# Fitting a minibinder to a GNAT acetyltransferase

The surface covered by the binder ran from a pair of helices across a beta sheet to the surrounding loops, mixing nonpolar side chains with polar and acidic ones. It belonged to a GNAT-family N-acetyltransferase from Latilactobacillus.

Target sequence: MNIQTEAVQLRHFIASDLAVVYQIGCEKGIAKQLNMPPFQSEHEAQSFLTMLQSDEHSWAIVSKKADAVCGLMMLAPNLAQDDVTVESYELSFAILPQYQRQGLMTSSLSAVMNAYHDDLHITKFMAACFITNQKSARCLQKVGFTTAYQTQLPDYLGGELVQYYQYNLGEKGFR

Starting 66-residue minibinder: KLSNSTYRMGLRWLVWQKVVETLGDEEDAQNWKILSVRQDDEDDRIVKARLRNKKTGEKIVKIIKL

Predicted complex (target, then binder):
């Protein structure tokens, strides 16, 4: 699967991404957005990188202008009752602060959804953000996501309110 | 209820850490891929994780408590 635009290329994680993965996980705002504790050691970052490398739906976002990893994206399947058919993918994503507000995340979201639609025939995507996370909400809305529902997270995930967003490609893909 | 969706990154990271604990060191964990995660219908702290060994193709199921 080839996922790129004029601005970004998405690729699988490699071992040399450890430093940027550590930087991402140490950003308190990003760790909160991804609903994880900030990393306290490089060992945690290595474990997280190992997790990302084990998953075919985890992507490093490379800025073409900077020639550097600027963020990450993960897609998790929402399965049908048969535990095999994928009804939708839920997106998790983050961009490092110095790369924000440059259209990199909106470009990445559109590229990923088009690739998953074209190659895997996926027509529905979900994303959630804390109700206080206006930056992610604006990014999702700009791409064309609409509100779906709110839910309270369980206590083992921090118990805060999240807004779910949805995008249905239907018969029309992204361009 | 969280059986299929909410917070995939945070939940995935929490589950991964539990999987690593059951598999031993990080080197063993590198050989395993999580295929799916499903929370129990009655107790959402109970998680069924399905895994595949990337080298052998072996599939296993781990029951994890959050």
């Amino acid at each position: 699967m080839n996922i790129q635009t004029e601005a970004v290329q998405l690729r699988h994680f490699i071992a040399s991404d450890l430093a940027v993965v550590y930087q991402i996980g140490c950003e308190k705002g990003i760790a909160k957005q991804l609903n994880m504790p900030p990393f306290q050691s490089e060992h945690e970052a290595q474990s997280f990188l190992t997790m990302l490398q084990s998953d075919e739906h985890s992507w490093a976002i490379v800025s073409k202008k900077a020639d550097a990893v600027c963020g990450l994206m993960m897609l998790a399947p929402n399965l049908a009752q048969d535990d095999v058919t994928v009804e939708s993918y839920e997106l998790s994503f983050a961009i490092l602060p110095q790369y924000q507000r440059q259209g990199l995340m909106t470009s990445s979201l559109s590229a990923v959804m088009n690739a998953y639609h074209d190659d895997l025939h996926i027509t529905k995507f979900m994303a959630a953000c804390f109700i206080t996370n206006q930056k992610s909400a604006r990014c999702l809305q700009k791409v064309g996501f609409t509100t779906a529902y709110q839910t309270q997270l369980p206590d083992y995930l921090g118990g805060e309110l999240v807004q779910y967003y949805q995008y249905n490609l239907g018969e029309k893909g992204f361009r | 209820k969280l059986s299929n969706s909410t917070y995939r990154m945070g939940l995935r990271w929490l589950v991964w850490q539990k999987v690593v604990e059951t598999l031993g060191d990080e080197e063993d964990a590198q050989n395993w891929k999580i295929l799916s995660v499903r929370q129990d219908d009655e107790d959402d702290r109970i998680v069924k994780a399905r895994l595949r060994n990337k080298k052998t193709g072996e599939k296993i199921v781990k029951i994890i408590k959050l």

All structures and binding outcomes here came from computer models, not from measurement. Each candidate was made by editing the current lead, initially the starting design, and was compared with it.

## The binder's loops

The first candidate carried R45F, in a binder loop, and its predicted affinity was essentially unchanged. Arginine had formed a salt bridge with target D155 and rested against target Y156, whereas phenylalanine kept only the tyrosine contact. The bridge therefore seemed dispensable, but the edit was not retained.

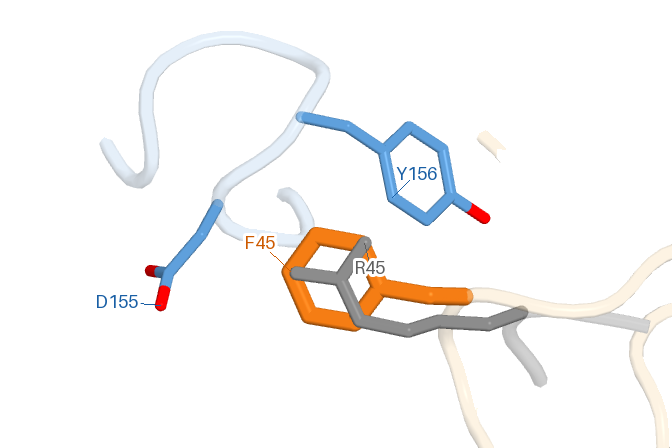
R45F beside target D155 and Y156, with the old side chain gray, the new one orange and target residues blue. The close-ups each come from a single predicted structure, whose polar contacts are dashed; the text counts only contacts that most of the models share.

N4F, in the binder's N-terminal loop, scored about level with the current lead. Asparagine had only grazed target N78 and L79, and phenylalanine merely brushed N78. The ring apparently found nothing to bury itself against, and the starting design stayed.

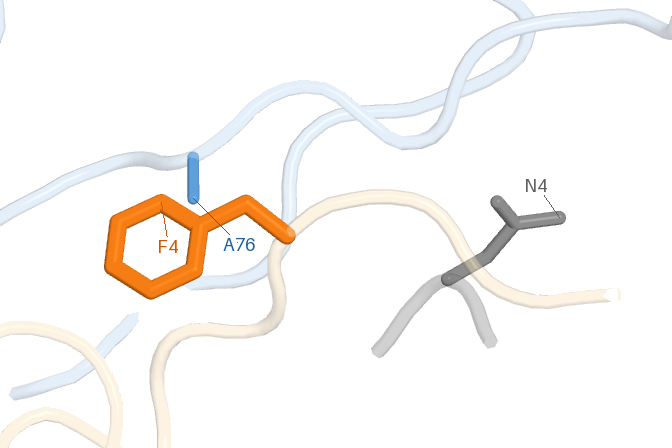
N4F near target A76, with the old binder laid onto the new pose.

Y7R, farther along that loop, was predicted to bind more tightly. Tyrosine had lain against target N35, F130, L153 and V162. Arginine instead settled beside target A76 and E90 and hydrogen-bonded to the backbone of P77, a site previously occupied by binder R8. R8 in turn moved to hydrogen-bond with target N35 and the Q33 backbone. The gain plausibly came from accommodating both arginines in a region rich in hydrogen-bond acceptors. This candidate became the current lead.

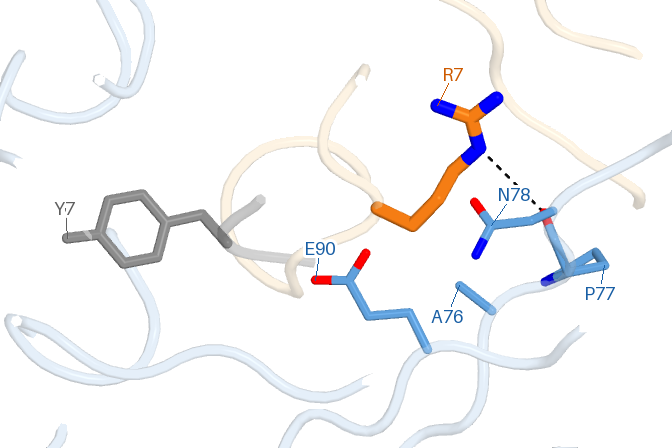
Y7R with target A76, P77, N78 and E90, the old binder laid onto the new pose.

## The first helix and its approach

With M9P/L11V/W13F, all in the binder's first helix, predicted binding was stronger. Proline fitted against target L34, M74 and S92, giving up methionine's contact with F48. Valine met target L157, where leucine had met Y156. Phenylalanine kept tryptophan's contacts with target S47, F48 and M51, but not M36 or F39.

The pose shifted, and binder R7 gained a salt bridge with target E90. Smaller nonpolar side chains may have seated the helix better, and proline suits a helix's first turn, but no single edit could be credited. All three passed into the current lead.

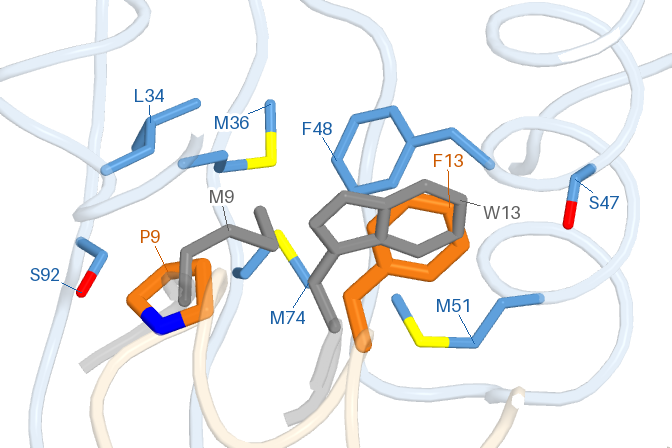
W13F and M9P among target L34, M36, S47, F48, M51, M74 and S92.

S5M/T6P/K48E, spanning the binder's N-terminal loop and second strand, was predicted to bind far more weakly. Methionine added target L153 to serine's contact with P154, while positions 6 and 48 had no steady partner before or after. Elsewhere, hydrogen bonds from binder Q17, W32 and K54 to target S47, S54 and Q53, respectively, disappeared. The edited residues' own contacts did not explain so large a drop, and the candidate was discarded.

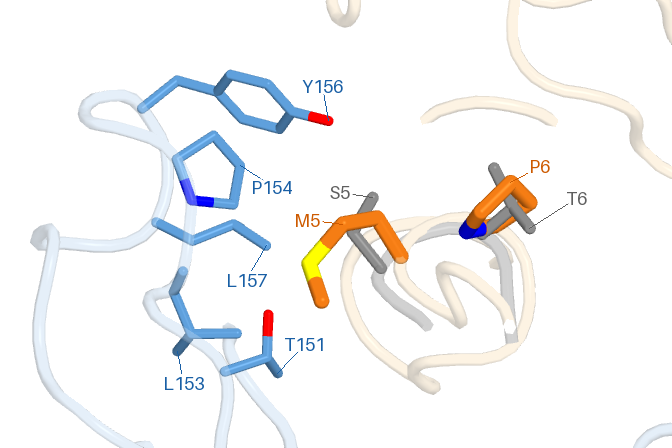
S5M and T6P near target T151, L153, P154, Y156 and L157.

The loop edits T6P/R8S/D44P scored below the current lead and were dropped. Serine kept arginine's hydrogen bond to target N35 but lost the salt bridge with E90 and the bond to the Q33 backbone. Binder P6 made no steady contact, and P44 leaned on target P154, which aspartate had only skimmed. The shortened side chain at position 8 was a plausible cause, though this combination could not isolate it.

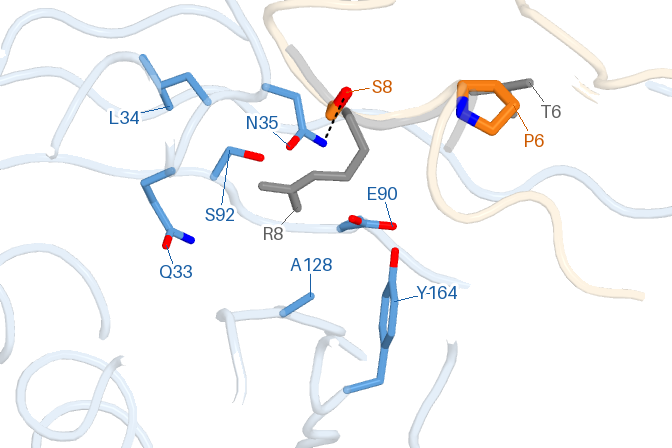
R8S and T6P near target Q33, L34, N35, E90, S92, A128 and Y164.

For R12D, in the first helix, predicted affinity was lower. Arginine had rested on target A76, whereas aspartate scarcely reached target M51, and binder R7 lost its hold on target N78. A short acid probably suited this spot poorly, with the target's acidic D55 and E90 in the vicinity. R12 stayed.

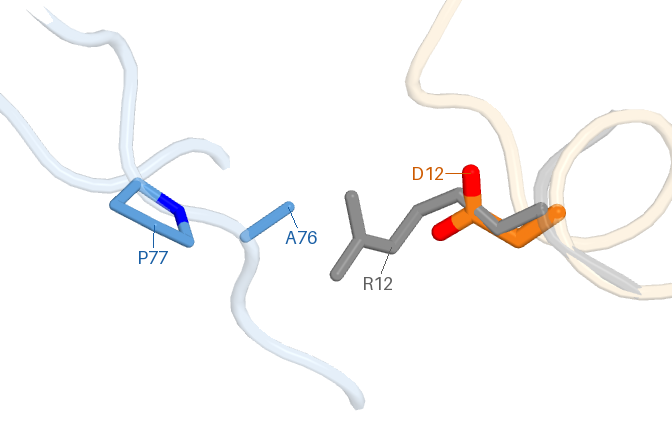
R12D beside target A76 and P77.

## Position 8 and the second helix

R8S/Q30M/A49V was expected to be a weaker binder. Serine again held only target N35. In the binder's second helix, methionine settled against target T50 and S54, which glutamine had just grazed, while position 49, in the second strand, remained without a steady partner. The added packing evidently did not offset the losses, and nothing was kept.

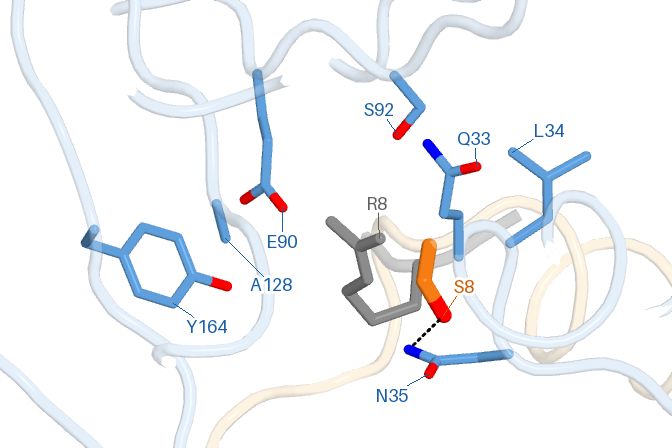
R8S with target Q33, L34, N35, E90, S92, A128 and Y164.

R8S alone was predicted to bind more weakly. The links to target E90 and Q33 vanished, with no other contacts changing. This edit could thus have accounted for the decline in both combinations containing it, presumably because serine lacked arginine's reach and charge. R8 remained.

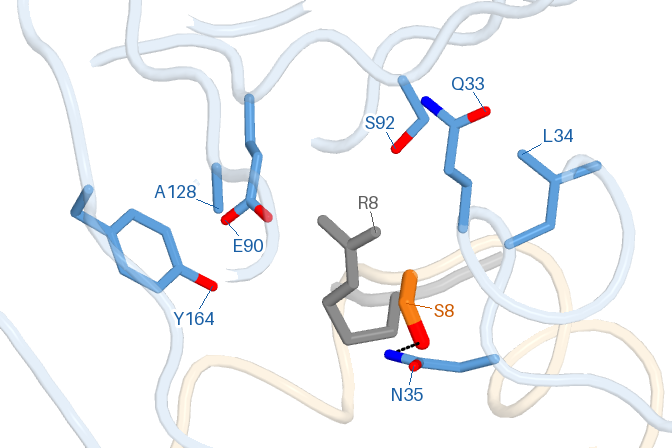
R8S amid target Q33, L34, N35, E90, S92, A128 and Y164.

Q30M alone left predicted affinity about the same. Methionine lay against target Q53, replacing glutamine's glancing contacts, and binder S36 gained a hydrogen bond to target D83. Extra packing on this polar stretch of helix seemed to be worth little, and the current lead stood.

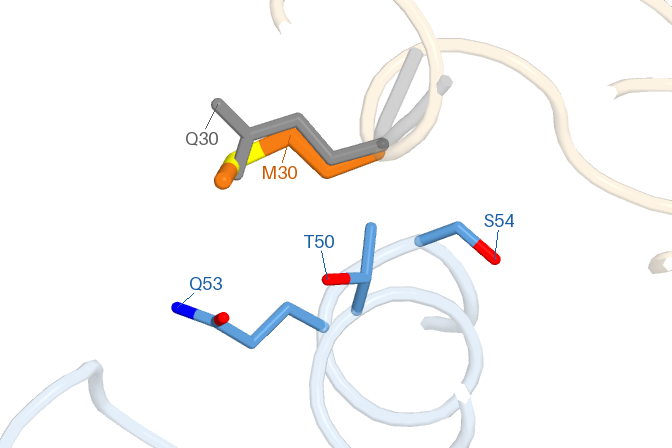
Q30M facing target T50, Q53 and S54.

## The helix face and the acidic patches

Predicted binding was weaker for F13V/K33Q/R50Y. Valine still touched target F48 and M51 but lost S47. On the binder's strands, glutamine gave up lysine's salt bridge with target E56, and tyrosine gave up arginine's with target D83. Reduced packing and lost charge pairing could each have contributed, and the edits were set aside.

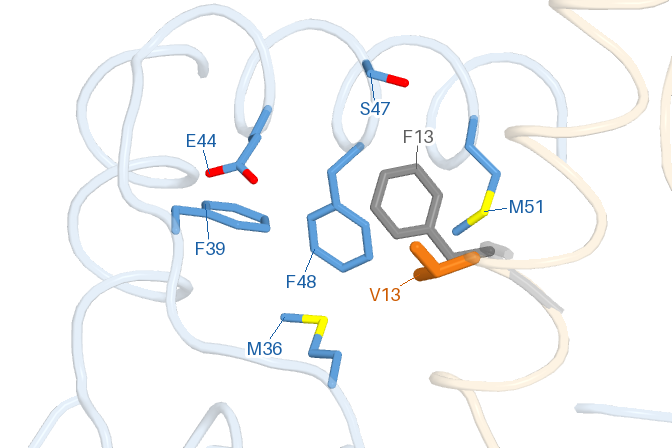
F13V with target M36, F39, E44, S47, F48 and M51.

R8Q scored below the current lead and was not adopted. Glutamine hydrogen-bonded to target N35, E90 and Y164, but offered neither the salt bridge nor the bond to the Q33 backbone. Neutral hydrogen bonds apparently could not replace arginine's charged interaction.

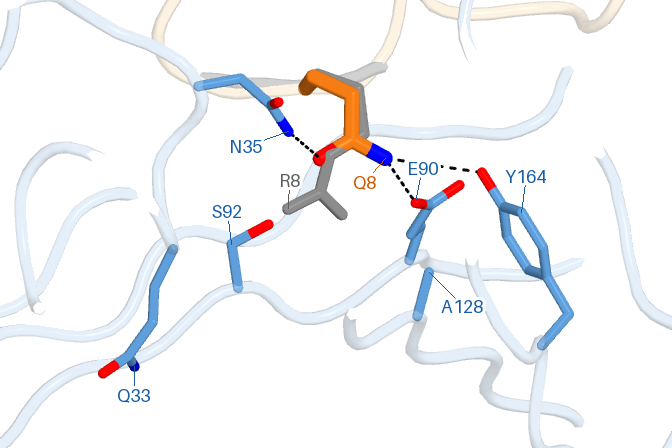
R8Q among target Q33, N35, E90, S92, A128 and Y164.

N4E/R12Y/Q30M was predicted to bind more weakly. Glutamate engaged target Y149 and Y164 more fully than asparagine had, but brought a negative charge close to target E90. Tyrosine preserved the contact with target A76, and methionine touched target T50. Since Q30M alone had been neutral, repulsion at position 4 or the missing charge at 12 seemed likelier causes. The current lead was unchanged.

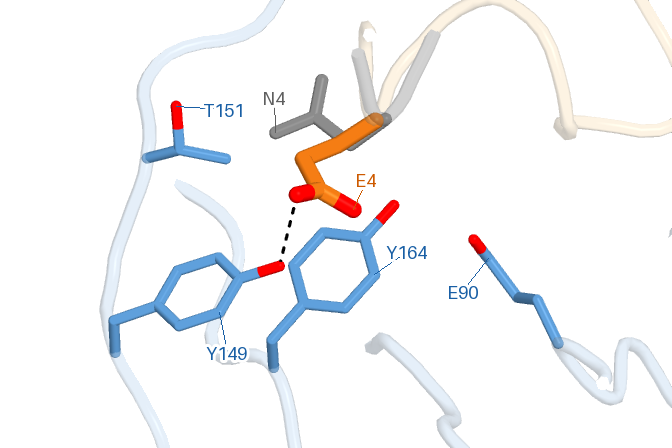
N4E near target E90, Y149, T151 and Y164.

## The target's sheet and neighboring helix

L2I/R7I/R50F was expected to be a much weaker binder and was discarded. Binder I7 still lay against target A76 and E90 but could form neither arginine's salt bridge with E90 nor its hydrogen bond to N78. Binder F50 lost the bridge to target D83, and I2 lost a marginal contact with target Y149. Removing both arginines from acidic partners plausibly drove the fall, though their shares were unresolved.

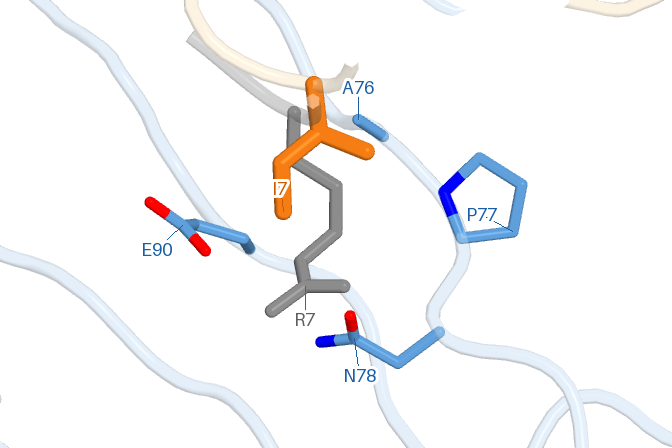
R7I beside target A76, P77, N78 and E90.

With R8W, predicted affinity was lower. Tryptophan spread across target N35, A128, C129, F130 and V162 and hydrogen-bonded to Y164, but lost the links to E90 and Q33. As with serine and glutamine, the alternative contacts appeared not to compensate, so arginine stayed.

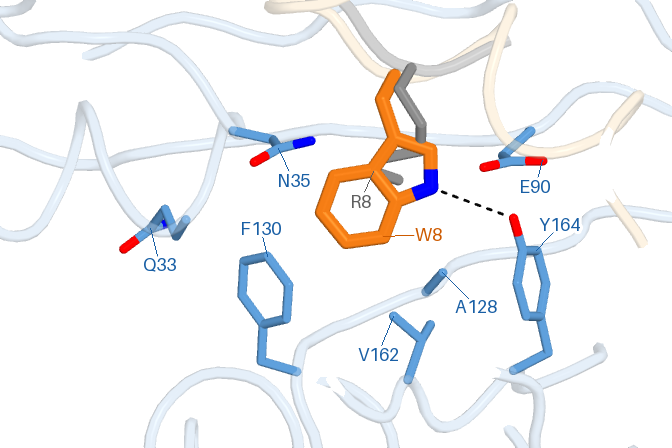
R8W among target Q33, N35, E90, A128, F130, V162 and Y164.

F13D scored far below the current lead and was rejected. Phenylalanine had nestled against target S47, F48 and M51, whereas the aspartate variant could not be placed reliably on the target. No new contacts could be read, but burying a charge against this largely nonpolar patch would probably be costly.

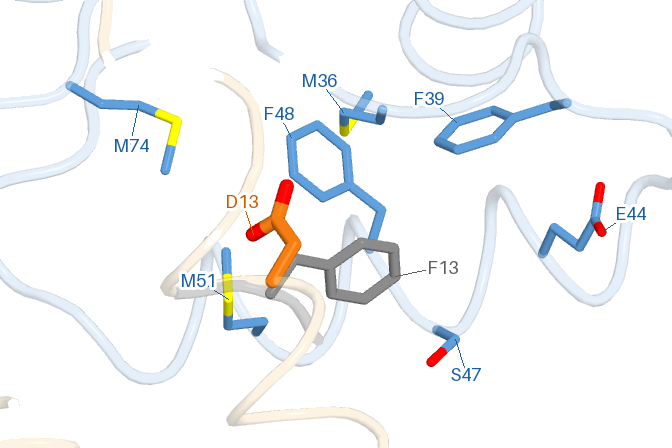
F13D laid onto the earlier design's pose, near target M36, F39, E44, S47, F48, M51 and M74.

## What the target asks of a binder

The best design combined Y7R with M9P/L11V/W13F. It was predicted to bind far more tightly than the starting design, with a confidently modelled interface.

Final sequence: KLSNSTRRPGVRFLVWQKVVETLGDEEDAQNWKILSVRQDDEDDRIVKARLRNKKTGEKIVKIIKL

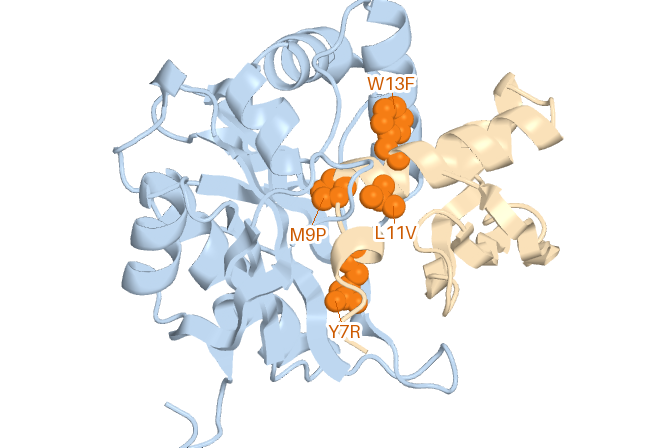
The final complex, with the target pale blue, the binder pale orange and side chains differing from the start shown as orange spheres.

The predictions favored arginines at binder positions 7 and 8, both pairing with target E90, with R7 also reaching target N78 and R8 reaching N35 and Q33. Beside them, they favored a nonpolar helix face: binder P9 against target L34 and M74, V11 against L157, and F13 against F48 and M51. Binder R12 was preferable to an acid. Binder K33, R38 and R50 paired with target E56 or D83, although their individual value was not established.

The predictions argued against an acid at binder position 12 or 13, against trading R8 for a neutral side chain of any size tried, and, less directly, against an acid near target E90 or removing its neighbor R7 together with R50. Hydrophobic replacements at peripheral binder positions 4, 30 and 45 brought no predicted benefit.